Engineer: A phenylalanine on a target helix sits among several aromatic rings at this site, with lysine-bearing loops nearby. The target is bacterial 1-(5-phosphoribosyl)-5-[(5-phosphoribosylamino)methylideneamino] imidazole-4-carboxamide isomerase.

Target sequence: MNNQFKIVPALDIIDGKCVRLFKGDYSKKTIYNKDPVDLAKFFLNNGFELLHMVDLDGAKNGHPVNLSTLEKIAKTGIKIEFGGGLRTKKDLQKVNDCGANFLILGSSLLTNIEEIKSWESDFKNKLVAGIDSKNNMVCTHGWESESQFSISTVLKKISGINFSHLICTDINKDGTLKGPNFKQLKEISNLCDIPIFASGGVSNIDDIKKLKQLKNGITGVIVGKAFYEGKIKIEEMLKC

Starting binder, a 69-residue helical miniprotein: MSKKILRELREDMVEAYESGKMSEEAALNAFVEKLEAEGLSSIEQLYFFQDATAAFSKGPEALRALIYK

Folding the sequences together gives this model.
């Protein structure tokens, strides 16, 4: 019975606090919650199974930073997918030891594919591919650089790795509240069999319902700005 | 926290933004700091933050209505 579509609340963390960035700009941030542990308990108590945690300090610095916060959130019992600065096996081990259930790899997908394949045995069923794109070209290093690789090329490169799921972000949609890139998500779902979590652009509950209705490989959605800005109420997500 | 204090905090936030003294993010940050100083729980702060950001996205009438909500 639990082949259900997952709604995954996002937590973006700077200096142990929940923040909202405007279009990924670290200089334009709002701190909306100084106790991420209480927020994690709130989501767990409302029946959410998984949190999408982004270590924005880690993404900027190239190694995990908010490990104390991760550990405290993990102690609540909610499952966590963690990303931001995971570039080496040692990085993955630290995050795993702090209680992350899933380890999100972004930039290293393009540069370290053989090394990532060797990590699979150590992190079985825990590796997640974070594919962030702009105009169908995959981006790296906190979205500052477009790579020379299309989404389809990257999907071919990772096809030999047993990822738990993909997280697909259209950078042009992220933080805009103008709806997800439904066309791109459908296209990606036709190119691979890996479960896909949609990210970016969710503006209302109808966007989530539309993603759920796609069904073909789209198995979850990450919800951030729309929830924290009051566009989607928690009751609406629970009923979805 | 009293409705009078919340109203005053909201007035300060809206005035700082509408006068051009602060950006939306700066005004929201100052508001959240004041909520914390008033001893609100993290979840209470989240709810008041949500109300404020929704009002900013809806425009000037919603911002003024927020003050008296």
């Amino acid at each position: 019975m639990n082949n259900q579509f997952k709604i995954v609340p996002a937590l973006d963390i700077i200096d142990g606090k929940c923040v909202r960035l405007f279009k990924g700009d670290y200089s334009k941030k709002t701190i909306y919650n100084k106790d991420p542990v209480d927020l994690a308990k709130f989501f767990l108590n409302n029946g959410f199974e998984l949190l999408h945690m982004v270590d924005l300090d880690g993404a900027k610095n190239g190694h995990p930073v908010n490990l104390s916060t991760l550990e405290k959130i993990a102690k609540t019992g909610i499952k966590i997918e963690f990303g931001g600065g995971l570039r080496t096996k040692k990085d993955l081990q630290k995050v795993n030891d702090c209680g992350a259930n899933f380890l999100i790899l972004g930039s290293s997908l393009l540069t370290n594919i053989e090394e990532i394949k060797s990590w699979e045995s150590d992190f079985k069923n825990k590796l997640v591919a974070g594919i962030d794109s702009k105009n169908n070209m995959v981006c790296t290093h906190g979205w500052e650089s477009e790579s020379q690789f299309s989404i389809s090329t990257v999907l071919k490169k990772i096809s030999g790795i047993n990822f738990s799921h993909l997280i697909c972000t259209d950078i042009n949609k992220d933080g805009t509240l103008k709806g997800p890139n439904f066309k791109q998500l459908k296209e990606i779902s036709n190119l691979c069999d890996i479960p896909i979590f949609a990210s970016g652009g969710v503006s209302n509950i109808d966007d989530i319902k539309k993603l759920k209705q796609l069904k073909n490989g789209i198995t979850g959605v990450i919800v951030g700005k729309a929830f924290y800005e009051g566009k989607i109420k928690i009751e609406e997500m629970l009923k979805c | 926290m009293s409705k009078k204090i919340l109203r005053e905090l909201r007035e300060d936030m809206v005035e700082a933004y509408e006068s051009g003294k602060m950006s939306e993010e700066a005004a929201l940050n100052a508001f959240v700091e004041k909520l914390e100083a008033e001893g609100l729980s993290s979840i209470e702060q989240l709810y008041f933050f949500q109300d404020a950001t929704a009002a900013f996205s809806k425009g000037p009438e919603a911002l003024r209505a927020l003050i008296y909500k």

Analyst: Every structure and binding outcome here comes from computation, not measurement.

Engineer: The first mutant changes binder glutamate 25 to isoleucine, isoleucine 43 to lysine and phenylalanine 49 to glutamine. On the target, these touch Lys28, Leu39 with Phe42, and Thr30 with Tyr32, respectively. Does predicted affinity improve?

Analyst: No, it is far poorer, with no reliable pose. Charge beside a hydrophobic patch may be costly, but no substitution is isolated.

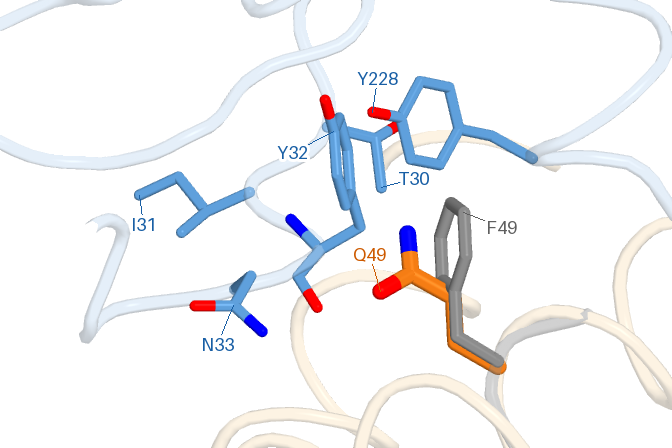
Phenylalanine 49 to glutamine, overlaid on the earlier pose near target Thr30 and Tyr32, with the old side chain gray, the new orange and target residues blue. Throughout, dashed lines are the polar contacts of just the one model drawn; a bond that most other predictions lack is treated as absent in the text.

Engineer: Isoleucine 43 to valine alone, at that Leu39 and Phe42 contact. What's the predicted effect?

Analyst: Neutral, so the starting design remains the current lead. Valine keeps only Phe42, suggesting a smaller hydrophobic group suffices.

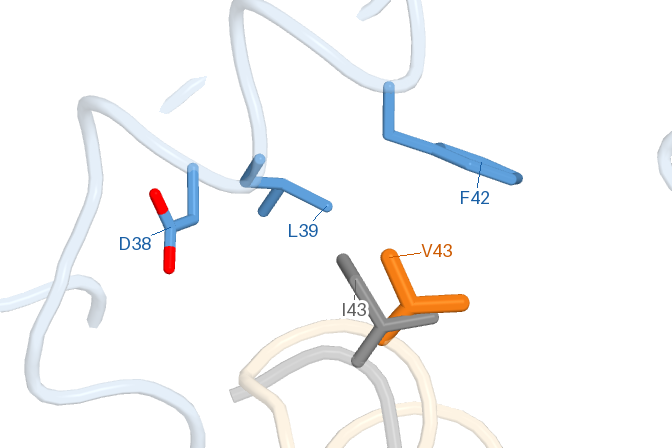
Isoleucine 43 to valine, near target Leu39 and Phe42.

Engineer: Glutamine 50 to leucine. The glutamine hydrogen-bonds to target Phe227's backbone and rests against Tyr228 and Gly230. Is modelled binding weaker?

Analyst: Yes, much weaker, and the placement becomes uncertain. Leucine's side chain cannot hydrogen-bond, which probably removes an anchor.

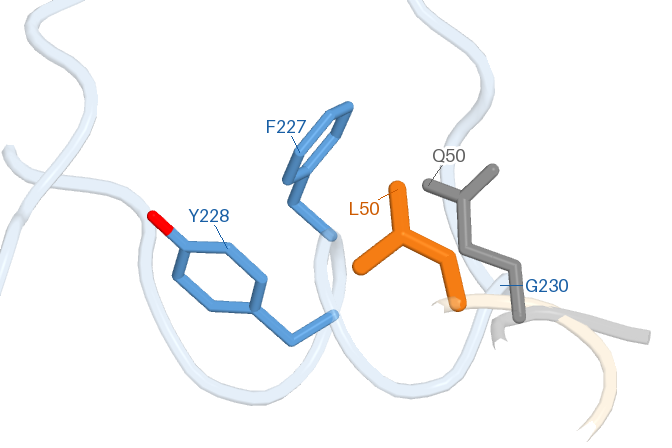
Glutamine 50 to leucine, near target Phe227, Tyr228 and Gly230.

Engineer: Asparagine 29 to serine, phenylalanine 49 to glutamine and alanine 54 to arginine. Asn29 bonds to the target backbone at Lys29 and Ile31, Phe49 covers Thr30 and Tyr32, and Ala54 grazes Glu229. Is predicted affinity better?

Analyst: Yes, and this becomes the current lead. Arg54 hydrogen-bonds to target Gly230's backbone, while Ser29 and Gln49 contribute little contact. Arginine's reach may explain the gain, though it isn't tested alone.

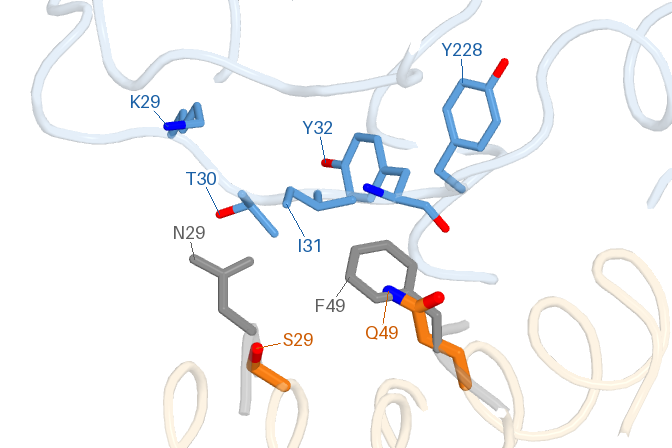
Phenylalanine 49 to glutamine and asparagine 29 to serine, near target Lys29 through Tyr32.

Engineer: Glutamate 36 to glycine, glutamine 50 to glutamate and arginine 54 to aspartate. The originals hold target Lys34 by a salt bridge, and Phe227 and Gly230 by their backbones. The computed effect?

Analyst: Strongly negative, with no dependable pose. Glycine cannot form the bridge, and carboxylates cannot donate hydrogen bonds to backbone carbonyls. Any of these could matter.

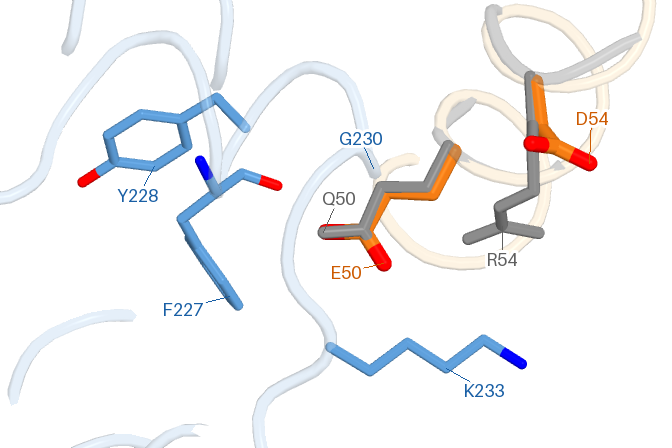
Glutamine 50 to glutamate and arginine 54 to aspartate, overlaid on the earlier pose near target Phe227 and Gly230.

Engineer: Threonine 53 to serine, where threonine leans on target Glu229. Is binding expected to weaken?

Analyst: No, it improves, so serine joins the current lead. It still touches Glu229, and binder Ser57 loses its bond to target Lys231. The contacts don't explain the gain.

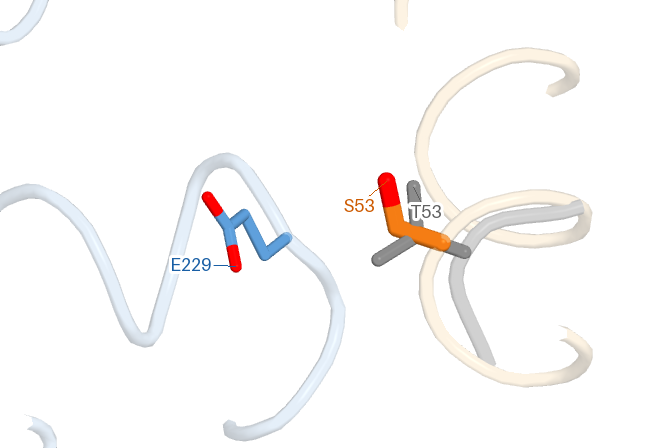
Threonine 53 to serine, beside target Glu229.

Engineer: Tyrosine 47 to glutamate, replacing a ring that lies against target Phe42. Does modelled affinity rise?

Analyst: No, it falls sharply. Glutamate makes no lasting contact, although binder Leu46 regains target Tyr228. A carboxylate is probably a poor partner for Phe42's nonpolar ring.

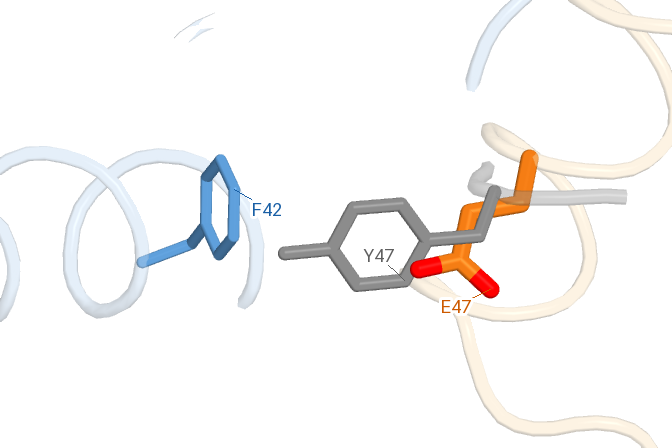
Tyrosine 47 to glutamate, beside target Phe42.

Engineer: Glutamate 25 to glutamine, glutamate 36 to serine and arginine 54 to glutamate. These currently brush target Thr30, pair with Lys34 and bond to Gly230. What's the predicted effect?

Analyst: Very negative. Gln25 only skims the target, Ser36 touches Lys34 without a salt bridge, and Glu54 disengages, perhaps repelled by target Glu229. Binder Glu33 picks up Lys34, but Tyr47 loses target Phe42.

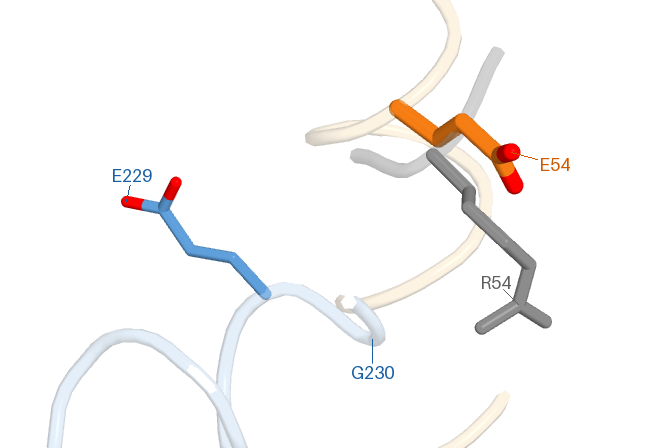
Arginine 54 to glutamate, near target Glu229 and Gly230.

Engineer: Glutamate 36 to aspartate and glutamine 50 to valine, at the bridge to target Lys34 and the bond to Phe227. Is computed binding poorer?

Analyst: Yes, far poorer, without a trustworthy pose. Aspartate keeps the charge but shortens the reach. Valine, like leucine, lacks the amide, which could be enough.

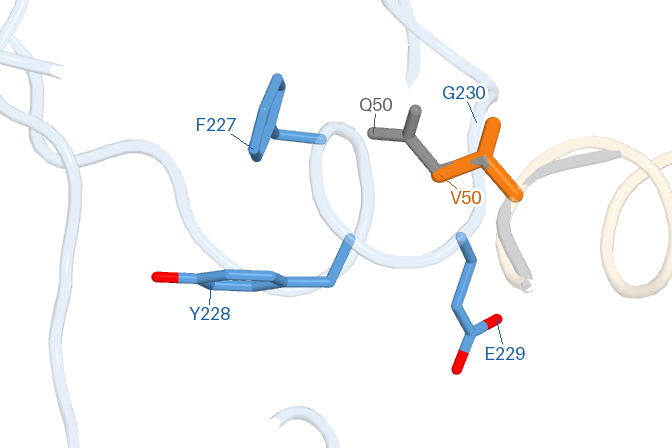
Glutamine 50 to valine, overlaid on the earlier pose near target Phe227 through Gly230.

Engineer: Serine 42 to threonine, glutamine 50 to leucine and arginine 54 to glutamine. Ser42 hydrogen-bonds to target Asn33 and Asp38, and the others to Phe227 and Gly230. Better predicted affinity?

Analyst: No, much poorer, and no pose is convincing. Leu50 was already damaging alone, so this says little about its companions.

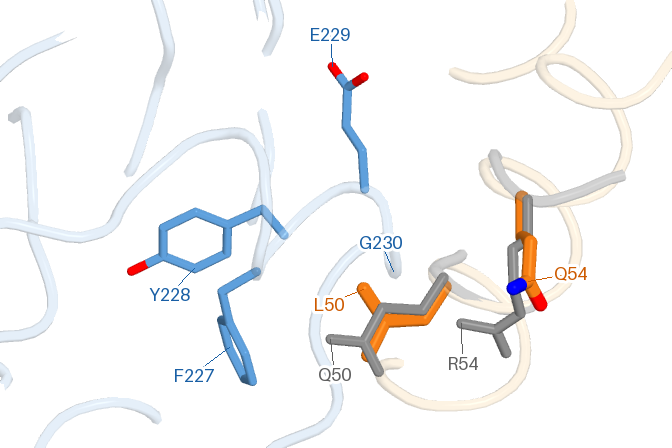
Glutamine 50 to leucine and arginine 54 to glutamine, overlaid on the earlier pose near target Phe227 through Gly230.

Engineer: Leucine 46 to proline and arginine 54 to glutamate, where the originals meet target Phe227 and Gly230. The modelled effect?

Analyst: Heavily negative, with the binder's position unresolved. Proline likely disrupts the binder's third helix, and the charge reversal may add to that.

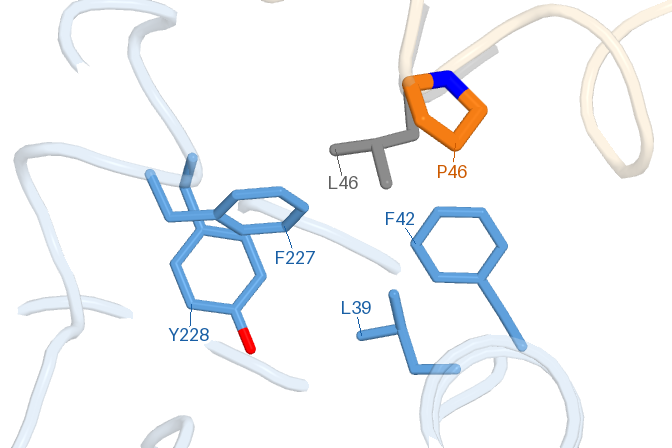
Leucine 46 to proline, overlaid on the earlier pose near target Phe42, Phe227 and Tyr228.

Engineer: Leucine 46 to isoleucine, tyrosine 47 to phenylalanine and serine 57 to glutamine. They touch target Phe227, Phe42 and, faintly, Lys231. Is binding predicted to suffer?

Analyst: Yes, greatly, and no reliable complex emerges. These substitutions look mild, so exact shape may matter, but the cause is unclear.

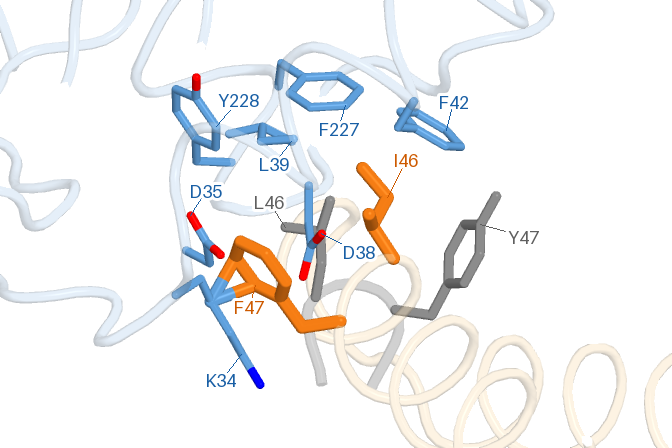
Leucine 46 to isoleucine and tyrosine 47 to phenylalanine, near target Phe42, Phe227 and Tyr228.

Engineer: Glutamate 25 to glutamine and glutamate 33 to aspartate. The glutamates just reach target Thr30 and Lys34. Is expected affinity higher?

Analyst: Yes, and both enter the current lead. Gln25 hydrogen-bonds to Thr30, Asp33 forms a salt bridge with Lys34, and binder Ser57 recovers target Lys231. Either substitution could be responsible.

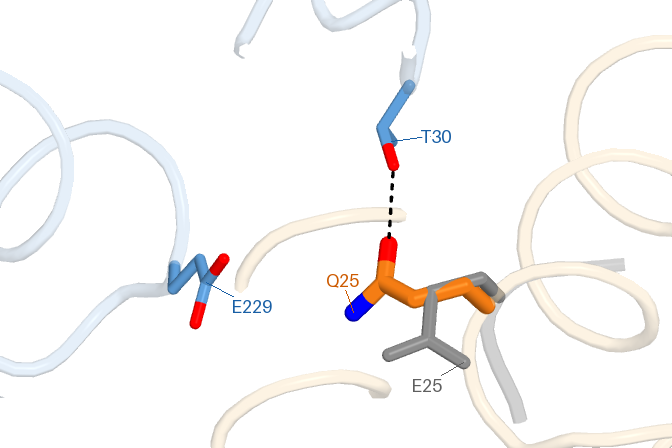
Glutamate 25 to glutamine, with target Thr30 and Glu229.

Engineer: Glutamate 11 to lysine, glutamine 49 to tyrosine and lysine 58 to glutamate. Only Gln49 has a steady contact, with target Tyr32. What's the computed effect?

Analyst: Positive, and all three are kept in the current lead. Tyr49 spans target Tyr32 and Tyr228, while Lys11 makes no stable contact and Glu58 grazes Lys231. Aromatic packing is a plausible reason, though not isolated. Binder Gln25 trades its Thr30 bond for contact with target Lys28 and Lys29.

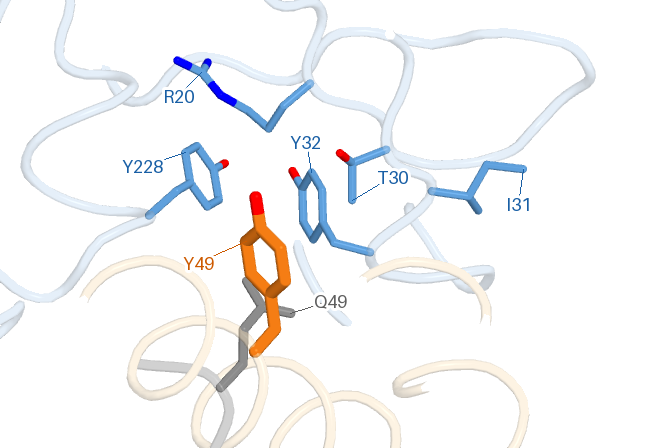
Glutamine 49 to tyrosine, near target Tyr32 and Tyr228.

Engineer: Isoleucine 43 to glutamate and arginine 54 to serine. Ile43 sits on target Phe42, and Arg54 now bonds to Glu229's backbone. Is predicted binding weaker?

Analyst: Yes, weaker. Glu43 still meets Phe42, but binder Tyr47 loses it, and Ser54 hardly reaches Glu229. Charge beside the ring or lost reach could each contribute.

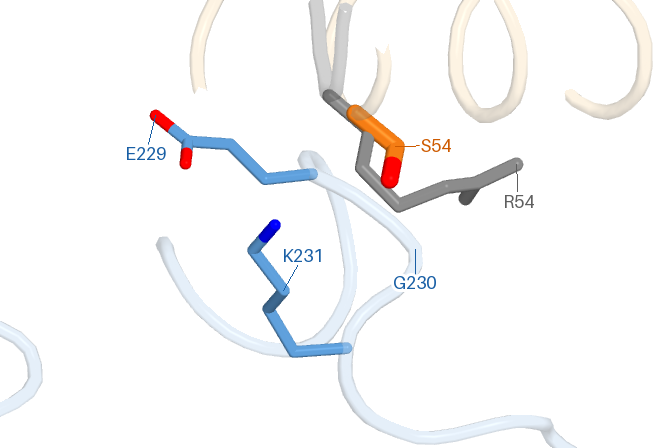
Arginine 54 to serine, near target Glu229, Gly230 and Lys231.

Engineer: Glutamine 25 to glutamate, leucine 28 to glutamine and serine 29 to aspartate. On the target, these contact Lys28 with Lys29, Thr30, and Ile31's backbone, respectively. Does modelled affinity improve?

Analyst: No, it drops. Glu25 and Gln28 disengage, Asp29 merely brushes Thr30, and binder Val32 and Leu46 lose target Tyr32. The binder's second helix seems to loosen from the target's strand.

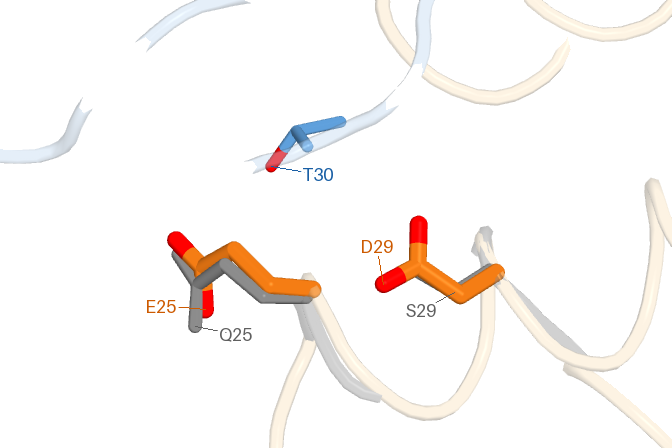
Glutamine 25 to glutamate and serine 29 to aspartate near target Thr30, with the old binder overlaid on the new pose.

Engineer: Which design is best overall?

Analyst: The current lead, carrying Lys11, Gln25, Ser29, Asp33, Tyr49, Ser53, Arg54 and Glu58. It is predicted to bind far better than the start, with a confidently modelled interface.

Final sequence: MSKKILRELRKDMVEAYESGKMSEQAALSAFVDKLEAEGLSSIEQLYFYQDASRAFSEGPEALRALIYK

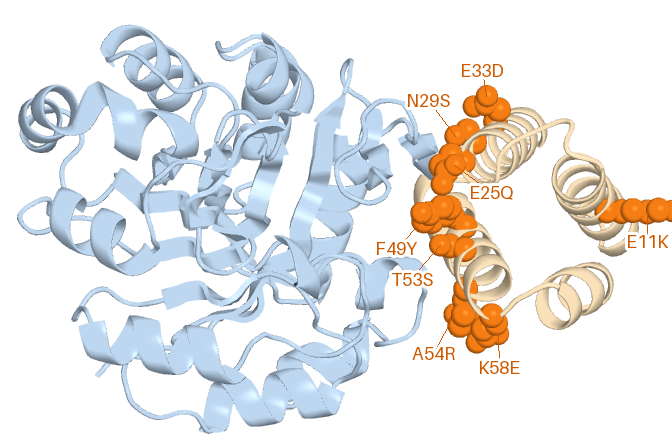
The final complex, with the target pale blue, the binder pale orange and changed side chains as orange spheres.

Engineer: So what does this target want?

Analyst: The predictions favor binder Ile43 or Val43, Leu46, Tyr47 and Tyr49 covering target Tyr32, Phe42, Phe227 and Tyr228, with Gln50 bonding to Phe227's backbone. Single substitutions support Gln50, Tyr47 and serine over threonine at 53.

Combined substitutions suggest, less firmly, a long hydrogen-bond donor at binder position 54 and acids at 33 and 36 for target Lys34. Along the target's strand, they favor keeping binder Gln25, Leu28 and Ser29. The models argue against losing the amide at 50, putting charge at 43 or 47, acids at 54, or proline at 46.